User: Which surface of this bacterial putative methylase does the nanobody cover?

Target: MLPDCEISAVEINKKATQILHSKGFKVYNQSILDFNVDYKRDFVFIKTVLIHINPEELQNVYQKLYDASSQYIMIAEYYNPTPVEVLYRGHSSKLFKRDFAGEMLDKFSNLKLVDYGFTYHRDNYYCNDDLNWFLLEKLDD

Starting nanobody: QLQLVESGGGLVQAGGSMRLSCAASRNTGNMRMGWHRQAPGKQRELVAKIFFAGIYYADSVKGRFTISRDNTKNTVYLQMNSLKVEDTAVYYCAAYDFLNEREYWGQGTQVTVSS

Advisor: It covers a largely hydrophobic patch of target strands, including F43, F45, Y72 and W133, and a loop bearing Y125 and Y126. Every structure and binding outcome here is computed, and nothing is measured. Numbering is sequential along each chain, with no antibody scheme.

User: In the binder's CDR3, F98 touches target I7, F43 and F45, while L99 touches target F45 and W133 and hydrogen-bonds through its backbone to K47. What do F98L and L99V do together?

Advisor: Predicted binding is essentially unchanged, so the start remains the current lead. In a shifted pose, L98 meets target F25, F43 and F45, and V99 keeps target K47 and W133. This smaller hydrophobic pair seems tolerated.

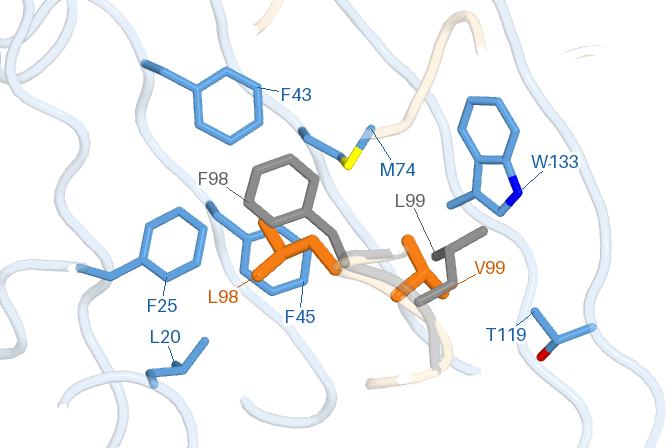
F98L and L99V near target F43, F45 and W133, with old side chains gray, new ones orange and target residues blue. Each close-up shows one of several predicted models, with close polar atoms joined by dashes; a bond that most other predictions lack is treated as absent in the text.

User: And F98L with F52L, which replaces a CDR2 ring lying against target D115, W133 and L135?

Advisor: This design is expected to be a weaker binder, and it cannot be placed reliably. Since F98L is tolerated alongside L99V, losing the ring at 52 is the likelier cause, though that mutation is not isolated.

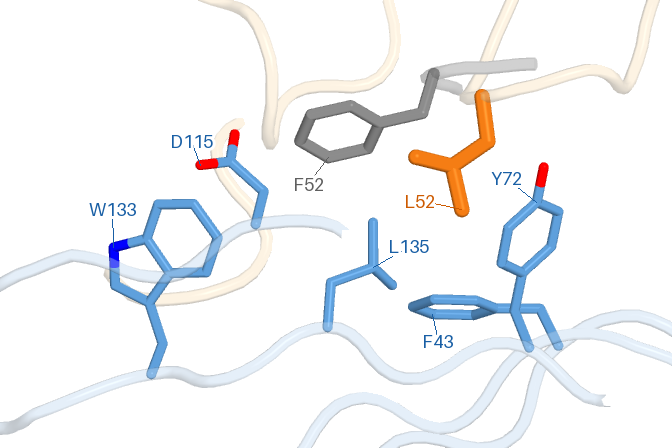
F52L beside target D115, W133 and L135.

User: What about L99F alone, at the leucine touching target F45 and W133?

Advisor: Predicted binding is reduced. No dependable pose emerges, but a rigid ring may be too bulky for this spot.

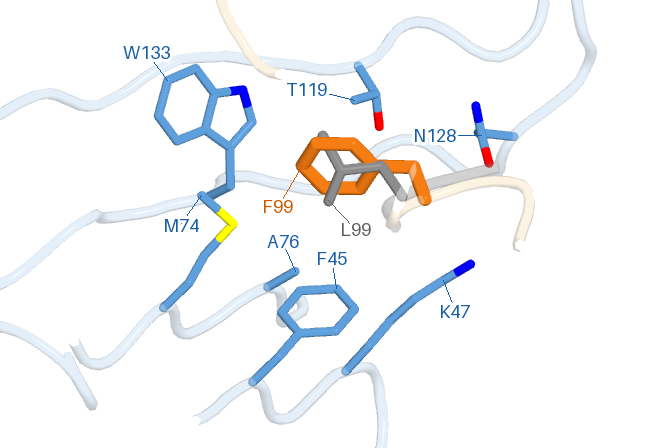
L99F among target F45, K47 and W133.

User: In CDR2, F51 contacts target F43, and the A53 backbone hydrogen-bonds to target Y72. How do F51Y and A53L fare?

Advisor: The pair lowers predicted binding and leaves the placement uncertain. Either a buried hydroxyl at 51 or crowding at 53 could be responsible.

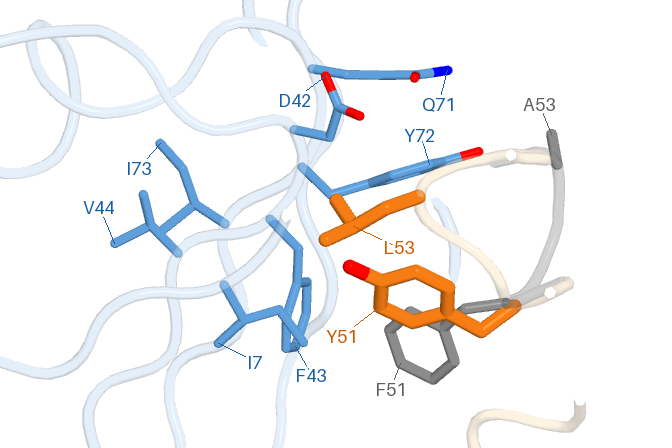
F51Y and A53L laid onto the earlier pose, near target F43 and Y72.

User: What does F52Y do to the ring beside target D115, W133 and L135?

Advisor: Predicted binding is greatly improved, and this design becomes the current lead. Y52 rests against target Y72, V114, D115 and L135 and hydrogen-bonds to D115. Tyrosine probably suits this boundary between hydrophobic and charged surface because it keeps the ring and adds a donor for the carboxylate. Elsewhere, binder R26 gains a salt bridge to target D123, and binder M31 meets target Y125.

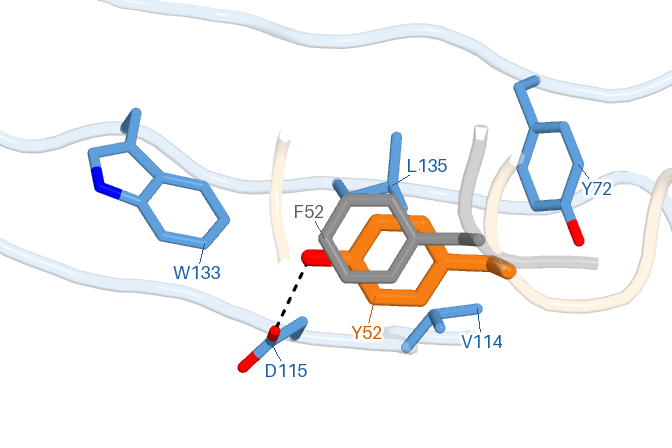
F52Y with target Y72, V114, D115 and L135.

User: On that lead, what about F98V with E101R? F98 touches target I7, F43 and F45, while E101 forms a salt bridge with target K47 but lies near the like-charged target E11.

Advisor: A much weaker binder is expected. V98 retains target F43 and F45 but loses I7, and R101 finds no lasting partner. The thinner packing and the broken salt bridge may both contribute.

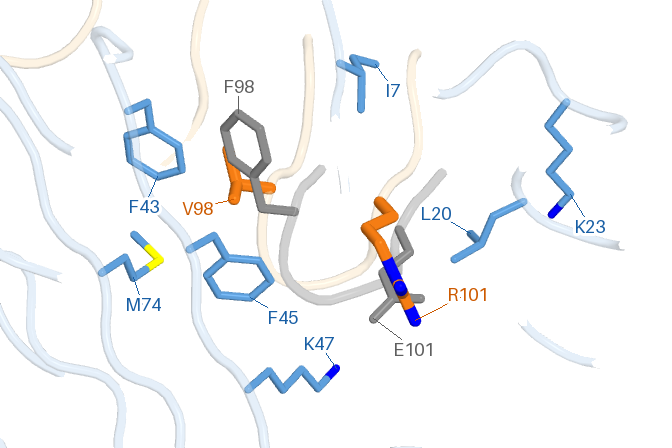
F98V and E101R near target I7, F43, F45 and K47.

User: CDR3's D97 touches and hydrogen-bonds to target Y125. What happens with D97N?

Advisor: Predicted binding drops. N97 only grazes target Y126, and the bridge from binder E101 to target K47 disappears too. The carboxylate probably accepts the tyrosine's hydrogen bond better than an amide does, helping to position the loop.

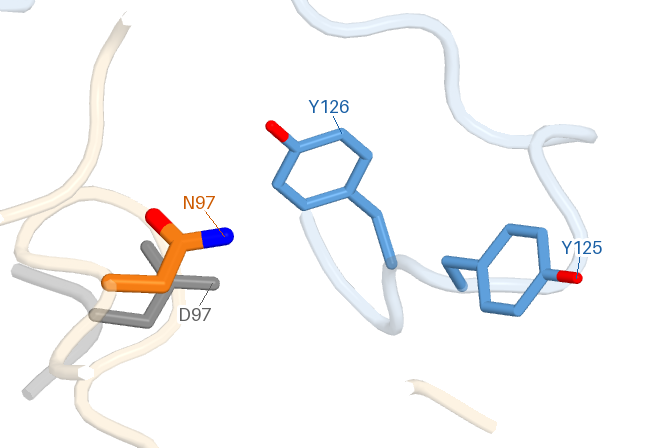
D97N beside target Y125 and Y126.

User: And F98Y alone, at the ring contacting target I7, F43 and F45?

Advisor: It is expected to be a weaker binder. Of those partners, Y98 keeps only F43. A hydroxyl is costly to bury without a polar partner, which may explain why the same substitution helps at 52 and hurts here.

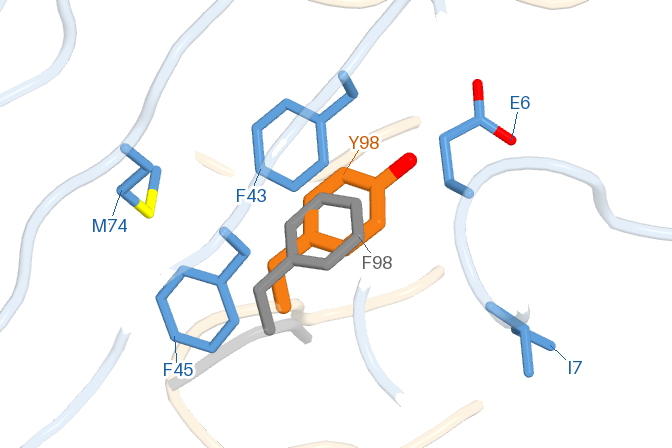
F98Y near target I7, F43 and F45.

User: How does Y52V compare, given that Y52 touches target Y72, V114 and L135 and bonds to D115?

Advisor: Predicted binding is sharply reduced, with no trustworthy pose. Valine offers neither ring nor hydroxyl, and the series at this position suggests that both matter.

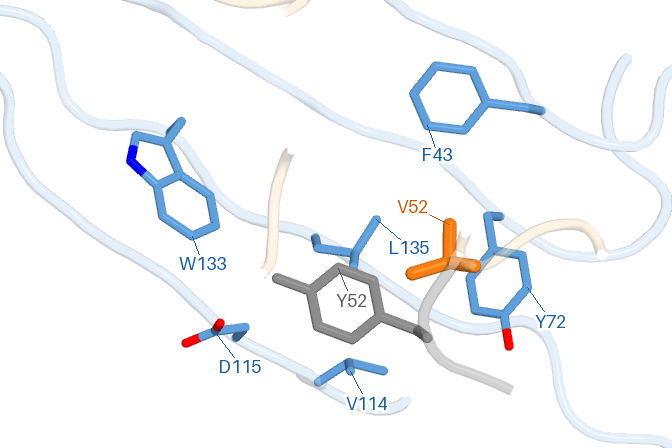
Y52V among target Y72, V114, D115 and L135.

User: In CDR1, G29 has no stable contact and R32 leans on target I7. What do G29R and R32L give?

Advisor: This design is expected to be a stronger binder, so both mutations join F52Y in the current lead. R29 lies against target W133, forms a salt bridge with D115 and hydrogen-bonds to the Y116 backbone. L32 keeps target I7 and adds F25. Placing charge beside an acid and leucine on hydrophobic surface both plausibly help, but their shares cannot be separated.

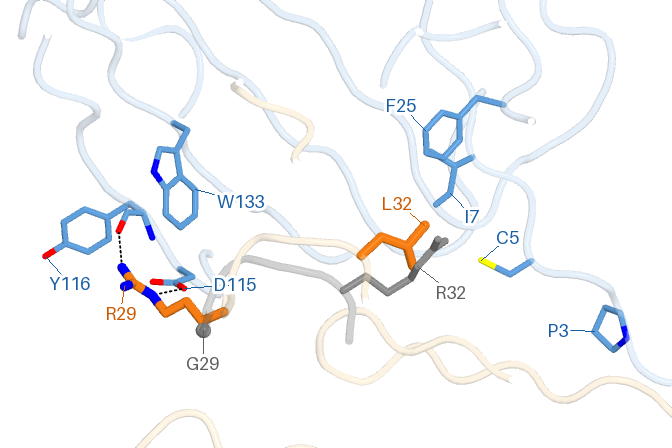
G29R and R32L with target I7, F25, D115, Y116 and W133.

User: What about Y56R with L99E? Here Y56 touches and hydrogen-bonds to target D4, while L99 touches target T119 and W133 and keeps its backbone bond to K47.

Advisor: Predicted binding falls steeply, and the binder has no reliable placement. Burying glutamate beside target W133 is a plausible cost, although removing the tyrosine at 56 could also matter.

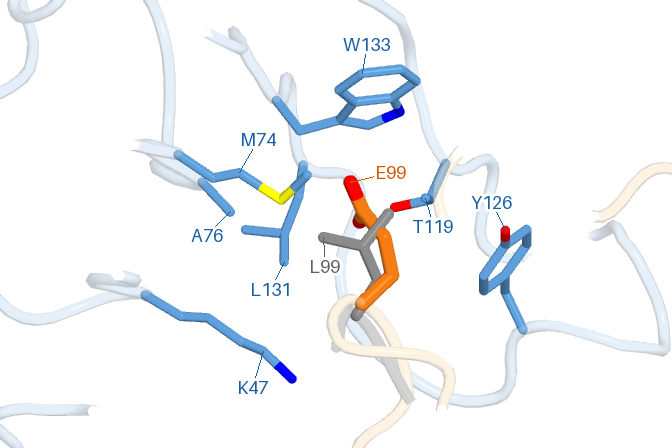
L99E laid onto the earlier pose, near target K47, T119 and W133.

User: CDR3's R102 only brushes target K23. What does R102Q do?

Advisor: Predicted binding stays about level, and the mutation is not kept. Q102 makes no persistent contact, so this position seems to contribute little in the current lead.

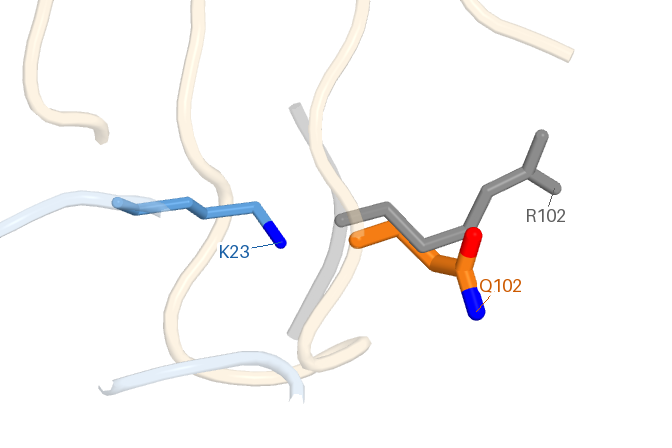
R102Q near target K23.

User: And M31Y with G54Y? M31 rests on target Y125, and G54 skims target Q71 and Y72.

Advisor: A comparable binder is expected, so the current lead stands. The pose moves, with Y54 reaching target F43 and Y72, while Y31 holds no contact and binder D97 loses target Y125. Gains on the strands may offset losses at the loop.

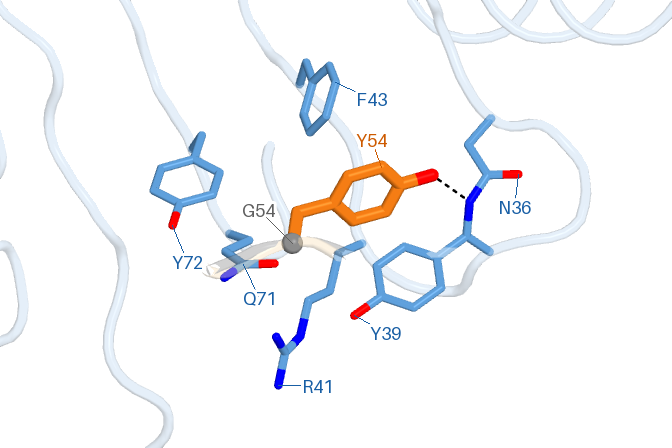
G54Y near target F43, Q71 and Y72, with the old binder laid onto the new pose.

User: CDR2's K49 touches target C5 and hydrogen-bonds to its backbone. What about K49Q with G54I, at that glycine near target Q71 and Y72?

Advisor: Predicted binding is improved, and both mutations enter the current lead. The binder shifts, and I54 sits against target D42 and Y72, while Q49 only lightly meets target I19, L20 and H21. Binder L32 and Y96 now reach I19 on a target helix. The gain could come from the added packing at 54, from releasing the lysine's contact, or from both.

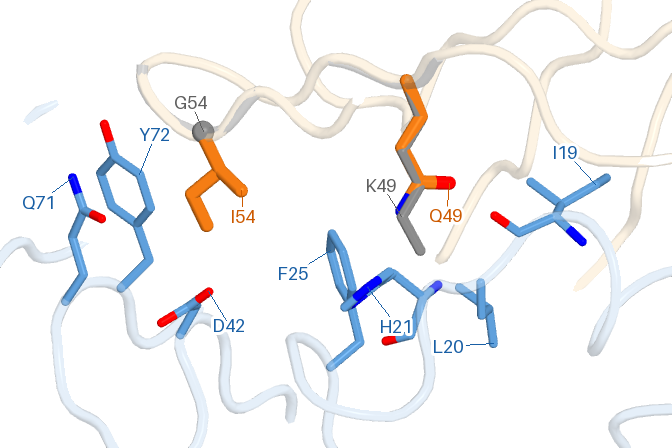
K49Q and G54I near target I19, H21, D42 and Y72, with the old binder laid onto the new pose.

User: R26 bridges to target D123 and touches Y125, and F51 now nestles among target F25, F43, Y72, M74 and L135. How do R26W and F51V fare?

Advisor: They reduce predicted binding. W26 has no steady partner, V51 reaches only target F43, and binder D97 loses its bond to target Y125. The missing salt bridge and the underfilled pocket are both reasonable explanations.

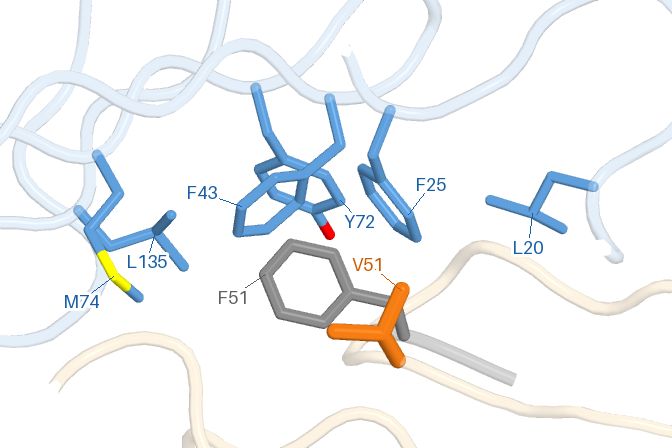
F51V among target F25, F43, Y72, M74 and L135.

User: What does Q49M do, where glutamine grazes target I19, L20 and H21?

Advisor: Predicted binding is about the same, so Q49 stays. As the pose shifts, M49 meets target P3 and binder Y56 meets target C5, while binder L32 and Y96 leave target I19. One set of edge contacts seems to replace another.

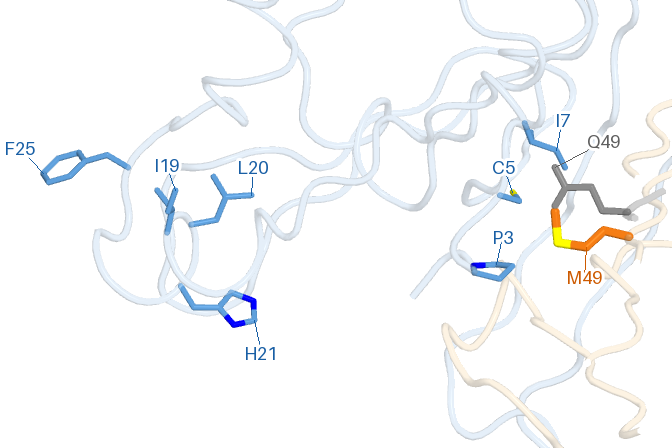
Q49M near target P3, C5, I19 and H21.

User: Which design comes out best overall?

Advisor: The one carrying G29R, R32L, K49Q, F52Y and G54I. It is expected to be a much stronger binder than the start, and its interface is modelled with confidence.

Its sequence: QLQLVESGGGLVQAGGSMRLSCAASRNTRNMLMGWHRQAPGKQRELVAQIFYAIIYYADSVKGRFTISRDNTKNTVYLQMNSLKVEDTAVYYCAAYDFLNEREYWGQGTQVTVSS

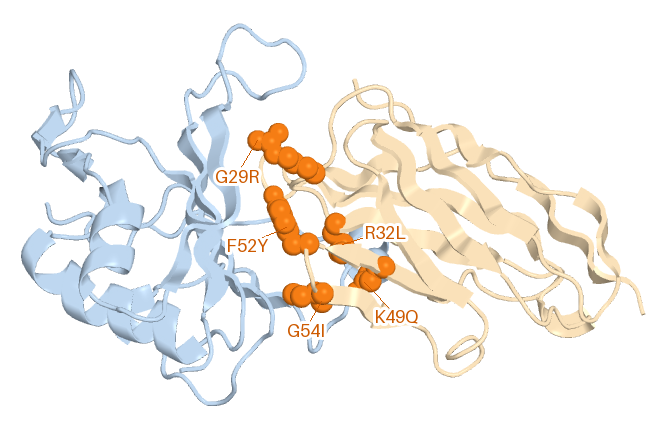
The whole final complex, with the target pale blue, the binder pale orange and side chains that differ from the start as orange spheres.

User: So what does this target want from a binder?

Advisor: The predictions favor a hydrophobic center ringed by matched polar groups. Binder F51 and F98 cover the aromatic patch around target F25 and F43, L99 fits against target F45 and W133, and L32 and I54 extend the packing. The clearest single preference is tyrosine at 52, bonding to target D115. Around the center, binder R29, R26 and E101 pair with target D115, D123 and K47 respectively, and binder D97 holds target Y125, although support for the salt bridges comes from paired mutations.

The predictions disfavor a small aliphatic residue at 52, an amide at 97, a hydroxyl at 98 and phenylalanine at 99. With less certainty, they also argue against valine at 51 or 98 and a charge at 99. Binder positions 49 and 102 appear to leave room for variation.